Client: My target is a DUF4312 family protein from Clostridiaceae, possibly a single domain of it: MNEELLKEKTLSLTISSEGKTMEELYNSILLKLRKEVYAKAGGYLIQMVPLSFVVKDYHTEEKIEKFLLLFLPKKRVKYFLTAEITVKVKILNSIR

The starting minibinder is: QSLESFSEAELELIAAIEPLARRMVRYRREQGGNPRRFSFSFEYLRRLAREYIRENGEDEDEDEEEIEEILDRMQFVMLRIVLRVYLESQ

Consultant: All structures and binding outcomes here are computed predictions, and none has been measured.

Client: The first trial is Leu87Asp. What happens?

Consultant: Leu87, on the binder's third helix, rests against the target's Met22, Leu25, Tyr26 and Tyr58. The change is expected to reduce affinity sharply. No reliable bound arrangement emerges, probably because burying a charge in this greasy patch is costly.

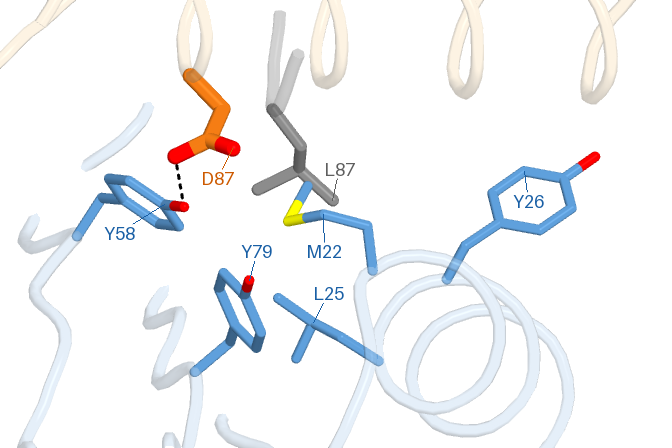
Leu87Asp near target Met22, Leu25, Tyr26, Tyr58 and Tyr79, with the old side chain gray, the new one orange and target residues blue. In every panel, a dashed line is a polar contact in that particular model; a bond that most other predictions lack is treated as absent in the text.

Client: What about Phe40Tyr?

Consultant: Phe40, on the binder's strand, touches target Phe53 and shares a backbone hydrogen bond with it. The variant comes out behind in the prediction. Tyrosine keeps the contact but loses the bond, so its hydroxyl may disturb the strand pairing.

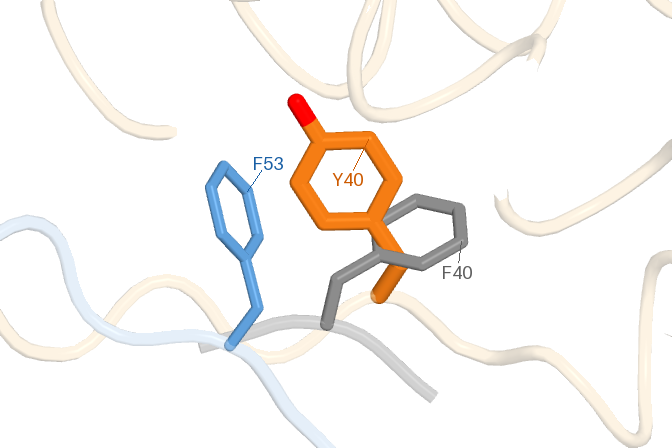
Phe40Tyr beside target Phe53, with the old binder overlaid on the new pose.

Client: And Met24Ala with Phe40Gly?

Consultant: Met24, in the binder's first helix, has no stable target contact, while Phe40 pairs with target Phe53. The predicted effect is strongly negative, and the complex becomes uncertain. Glycine could loosen the strand and alanine could weaken the fold; their effects cannot be separated.

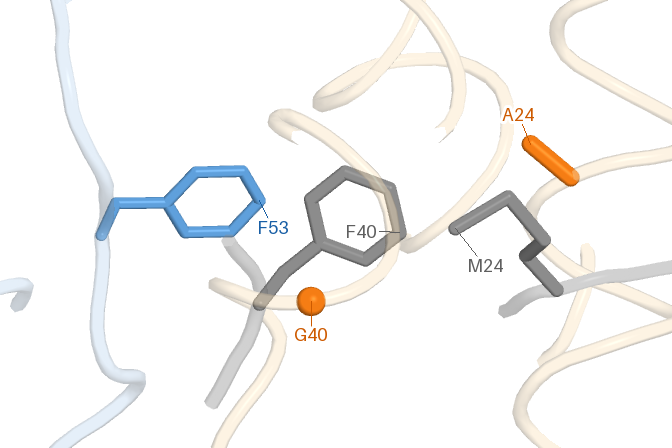
Phe40Gly and Met24Ala, with target Phe53.

Client: How do Leu83Phe and Leu87Phe fare together?

Consultant: Binder Leu83 touches target Leu30 and Phe53, and Leu87 occupies the patch around Met22. The pair is predicted to diminish binding greatly. Phe83 reaches target Leu25, Tyr26, Ile29 and Leu81 but leaves Leu30, and Phe87 leaves Tyr26. Binder Arg80 also loses Leu30, though Arg36 gains a salt bridge to target Asp57. The rings may be too bulky to seat the helix well.

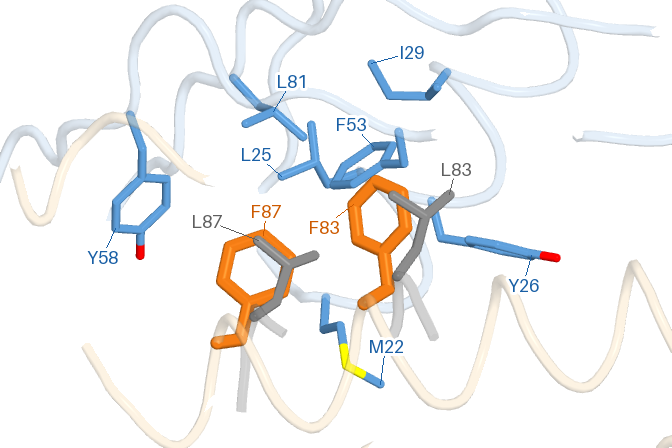
Leu83Phe and Leu87Phe among target Met22, Leu25, Tyr26, Ile29, Phe53, Tyr58 and Leu81.

Client: What does Val82His do?

Consultant: Val82, on the binder's third helix, only grazes target Phe53. The variant falls far behind in the prediction, with no dependable pose. So light a contact hardly explains that; perhaps histidine upsets the binder's own packing.

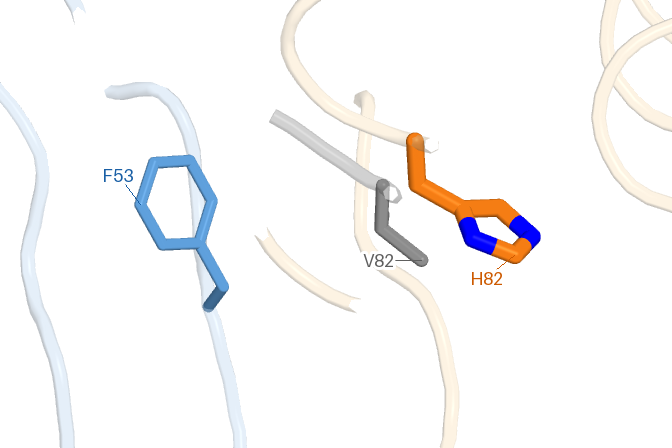
Val82His near target Phe53.

Client: And Leu79Tyr?

Consultant: Binder Leu79 sits against target Leu30 and Pro50. Expected affinity drops steeply, and the binder finds no convincing placement. A rigid ring with a polar tip probably cannot fit this hydrophobic space.

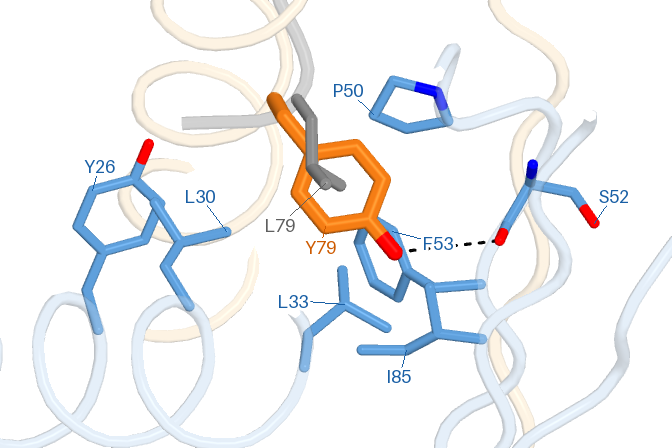
Leu79Tyr amid target Tyr26, Leu30, Leu33, Pro50, Ser52, Phe53 and Ile85.

Client: What about Phe76Trp with Leu83Gln?

Consultant: Binder Phe76 touches target Leu30, Arg34 and Met48, while Leu83 meets Leu30 and Phe53. The predicted effect is negative. Both new residues leave Leu30: Trp76 picks up Leu33, and Gln83 picks up Tyr26 and Ile29. Binder Phe40 stops packing against Phe53. Extra bulk at 76 or a polar amide at 83 could be responsible.

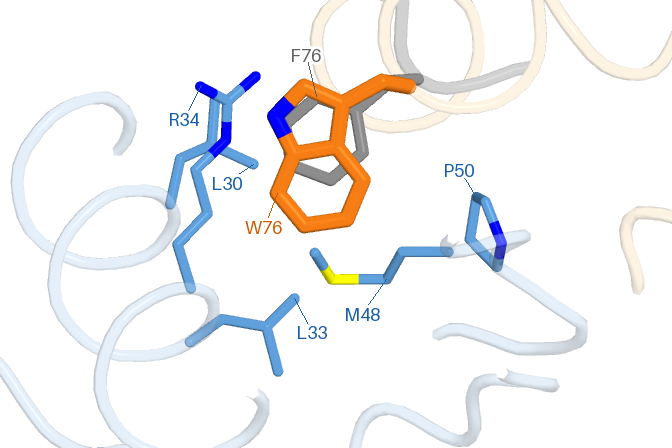
Phe76Trp with target Leu30, Leu33, Arg34, Met48 and Pro50.

Client: How about Phe76Leu?

Consultant: This replaces the same binder ring beside target Leu30, Arg34 and Met48. It is expected to enhance affinity, and becomes the current lead. Leucine settles against target Pro50 instead, and binder Arg36 gains a salt bridge to target Asp57. A smaller side chain may let the helix sit more comfortably.

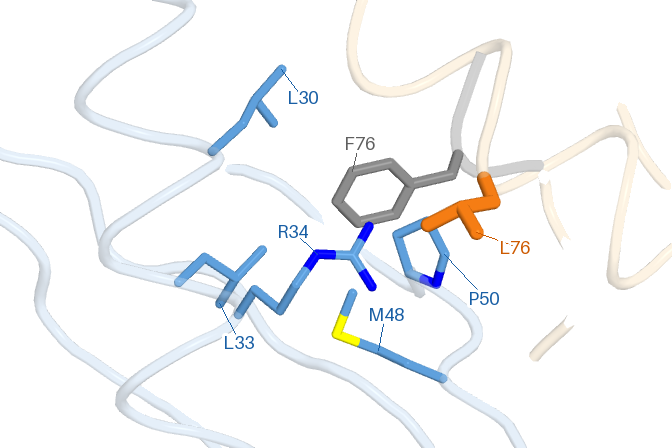
Phe76Leu with target Leu30, Leu33, Arg34, Met48 and Pro50.

Client: What happens with Gln75Ser and Leu83Met?

Consultant: In the current lead, Gln75 touches target Val49 and Pro50, hydrogen bonding to the latter's backbone; Leu83 touches target Tyr26, Leu30 and Phe53. The pair comes out ahead in the prediction and joins Leu76 in the current lead.

Ser75 keeps only Val49, Met83 adds Ile29, and binder Leu79 gains target Phe53 and Ile85. Binder Ser39 loses target Val54, and binder Asp72 loses a salt bridge to target Lys90. Flexible methionine and compact serine may allow closer seating, but neither can be credited alone.

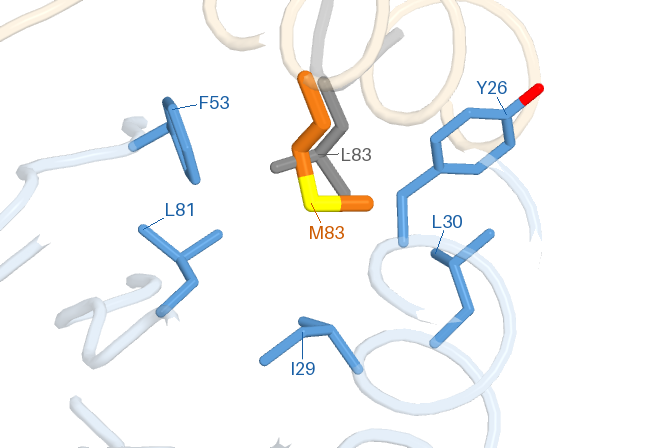
Leu83Met among target Tyr26, Ile29, Leu30, Phe53 and Leu81.

Client: And Ser2Asp with Arg36Ser?

Consultant: Both lie in binder loops: Ser2 has no lasting target contact, and Arg36 bridges to target Asp57. Predicted binding is about level, so neither is kept. Asp2 stays free, Ser36 brushes target Val55, and binder Asp72 regains target Lys90. The Arg36 bridge looks dispensable, though the regained one might compensate.

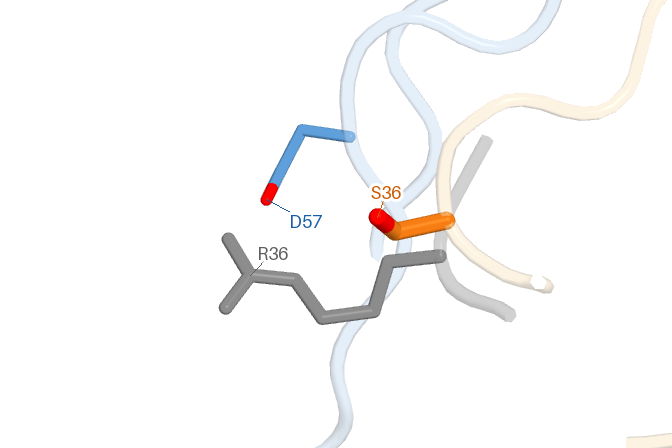
Arg36Ser near target Asp57.

Client: What of Arg80Tyr with Tyr86Lys?

Consultant: Binder Arg80 lies against target Tyr26 and Leu30, and Tyr86 against Val55 and Tyr58. Together the changes are predicted to diminish binding severely. Tyr80 adds a hydrogen bond to target Glu23, while Lys86 abandons its partners to bond with the Phe53 backbone. Despite further new contacts elsewhere, binder Phe38 loses its packing on Phe53 and Val55 and its backbone bond to Val55. That disrupted strand pairing may outweigh the gains.

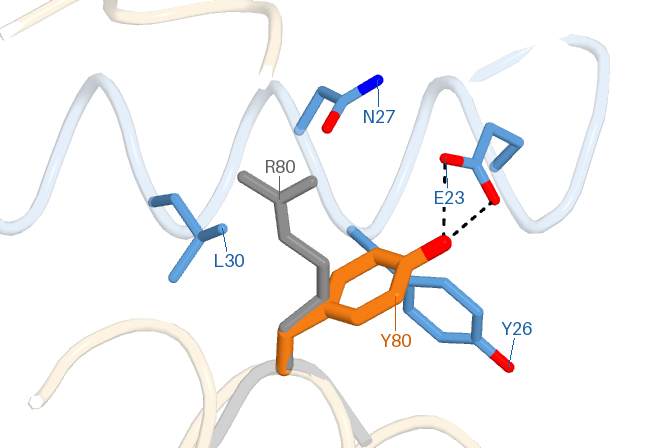
Arg80Tyr with target Glu23, Tyr26, Asn27 and Leu30.

Client: How about Asn34Asp with Arg36Ser?

Consultant: The binder's loop residue Asn34 makes no regular target contact, and Arg36 pairs with target Asp57. The prediction shows little difference, and the current lead stands. Asp34 remains unengaged, and Ser36 skims target Val55 and Lys56. Again the salt bridge seems optional, perhaps because it is exposed to water.

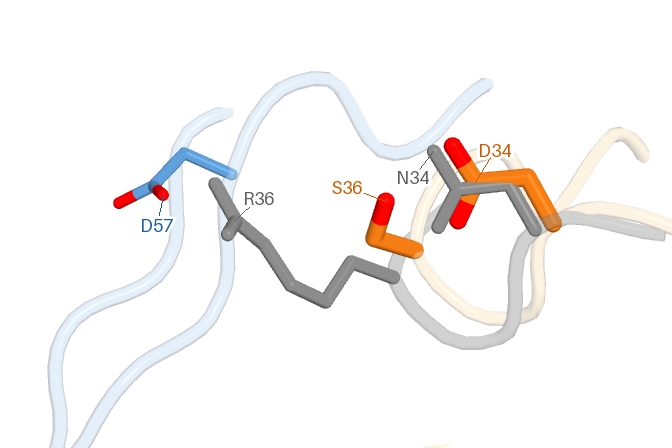
Arg36Ser and Asn34Asp, with target Asp57.

Client: And Arg84Lys?

Consultant: Binder Arg84 leans on target Tyr26. Expected affinity is essentially unchanged, so arginine stays. Lysine makes the same contact, suggesting either long, positive side chain serves.

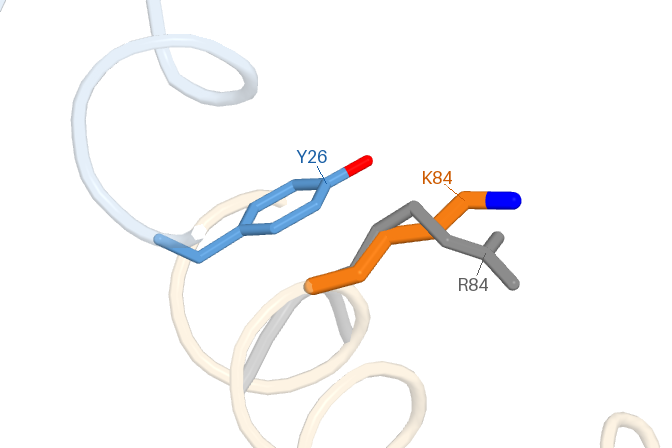
Arg84Lys beside target Tyr26.

Client: What about Ala15Arg with Arg80Lys?

Consultant: Ala15, in the binder's first helix, has no steady partner on the target; Arg80 touches target Tyr26 and Leu30. The predicted effect is neutral, and neither is adopted. Arg15 gains no contact, while Lys80 preserves the packing, presumably through its hydrocarbon stem.

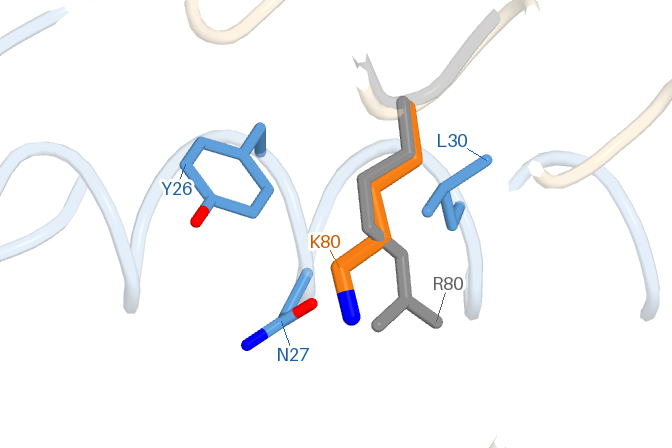
Arg80Lys with target Tyr26, Asn27 and Leu30.

Client: How do Phe40Trp and Leu76Phe compare?

Consultant: In the current lead, Phe40 bonds through its backbone to target Phe53, and Leu76 touches target Met48 and Pro50. This variant comes out well behind in the prediction. Trp40 keeps the bond, and Phe76 adds target Leu30, Leu33 and Arg34, so lost contacts do not explain it. Restoring the ring at 76 plausibly hurts, given the earlier Phe76Leu result, but tryptophan may contribute.

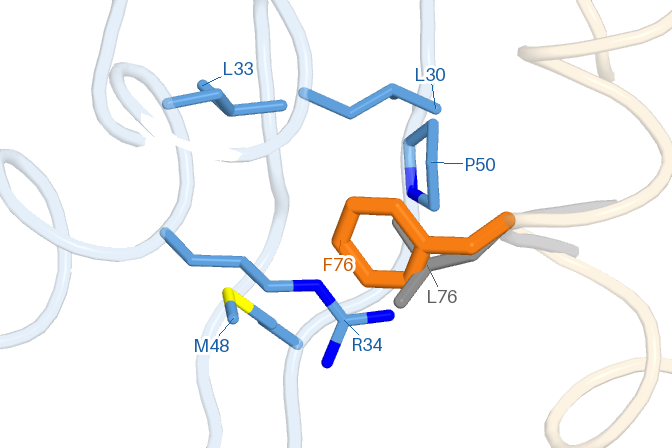
Leu76Phe with target Leu30, Leu33, Arg34, Met48 and Pro50.

Client: And Arg46Ile with Asp72Ala?

Consultant: Arg46, on the binder's second helix, grazes target Val49; Asp72 touches Val49 and hydrogen bonds to target Gln47. Predicted affinity holds roughly steady, leaving the current lead in place. Ile46 brushes Val49, Pro50 and Leu51, and Ala72 retains only packing against Gln47. Nearby contacts come and go, possibly offsetting the lost bond.

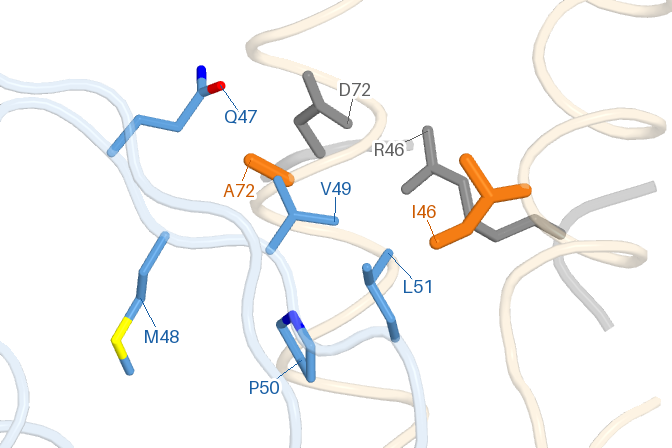
Asp72Ala and Arg46Ile along target Gln47, Met48, Val49, Pro50 and Leu51.

Client: What does Leu87Met do?

Consultant: Binder Leu87 nestles among target Met22, Leu25, Tyr26 and Tyr58. The change neither boosts nor diminishes predicted binding appreciably, so leucine remains. Methionine keeps the same partners, consistent with a patch that accepts nonaromatic hydrophobic chains.

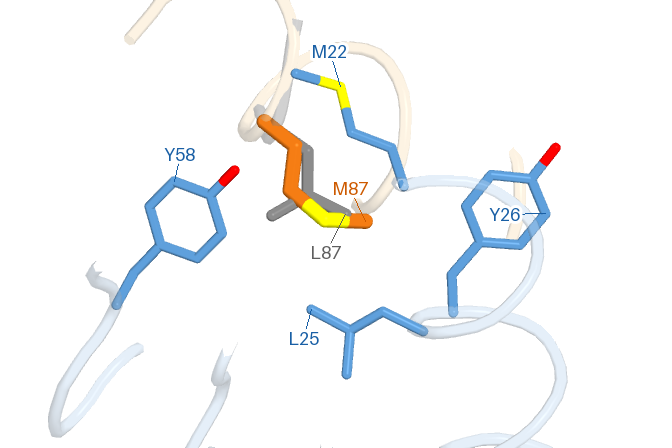
Leu87Met among target Met22, Leu25, Tyr26 and Tyr58.

Client: And Arg80Lys alone?

Consultant: Binder Arg80 still touches target Tyr26 and Leu30. The variant roughly ties with the current lead in the prediction and is not kept. Lysine holds both contacts, so arginine's particular tip appears unnecessary.

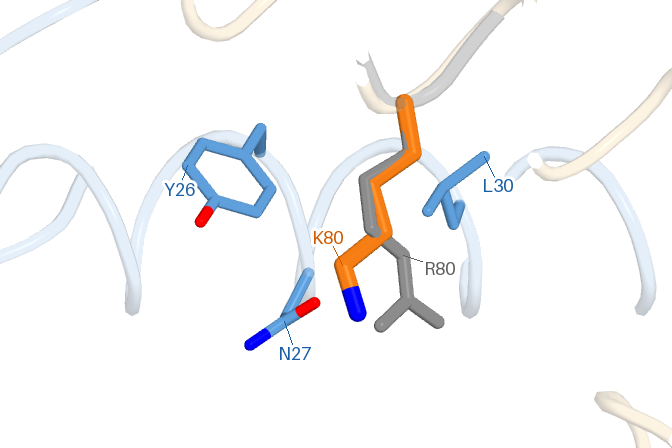
Arg80Lys beside target Tyr26, Asn27 and Leu30.

Client: Which design is best overall?

Consultant: The one carrying Gln75Ser, Phe76Leu and Leu83Met. It has a confidently modelled interface and comes out far ahead of the start in the prediction: QSLESFSEAELELIAAIEPLARRMVRYRREQGGNPRRFSFSFEYLRRLAREYIRENGEDEDEDEEEIEEILDRMSLVMLRIVMRVYLESQ

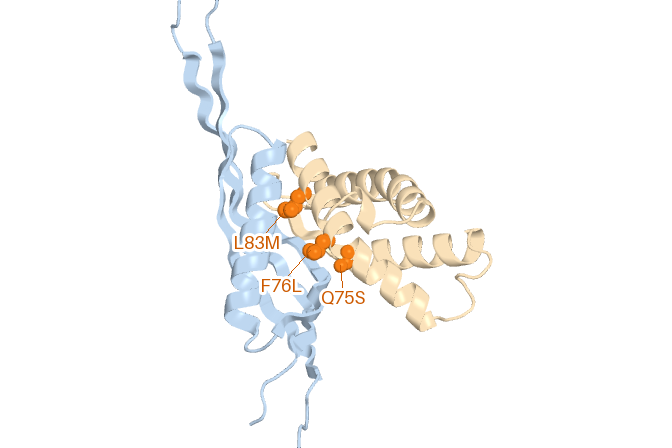
The final complex, with the target pale blue, the binder pale orange and side chains differing from the start as orange spheres.

Client: So what does this target want from a binder?

Consultant: The predictions favor backbone pairing from binder Phe38, Phe40 and Phe42 to target Val55, Phe53 and Leu51, alongside a helix covering the hydrophobic surface from target Met22 and Tyr26 to Leu30 and Pro50.

On that binder helix, they favor nonaromatic hydrophobic side chains: leucine at 76 and 79, methionine at 83 together with serine at 75, and leucine or methionine at 87. Arginine or lysine suits 80 and 84. Phe40, Val82 and Tyr86 look best retained, while the polar contacts of Arg36 and Asp72 seem optional.

They disfavor aspartate at 87, histidine at 82, aromatic rings at 76 or 79, phenylalanines at 83 and 87 together, and changes that disturb the strand pairing. Extra contacts alone do not ensure better predicted binding.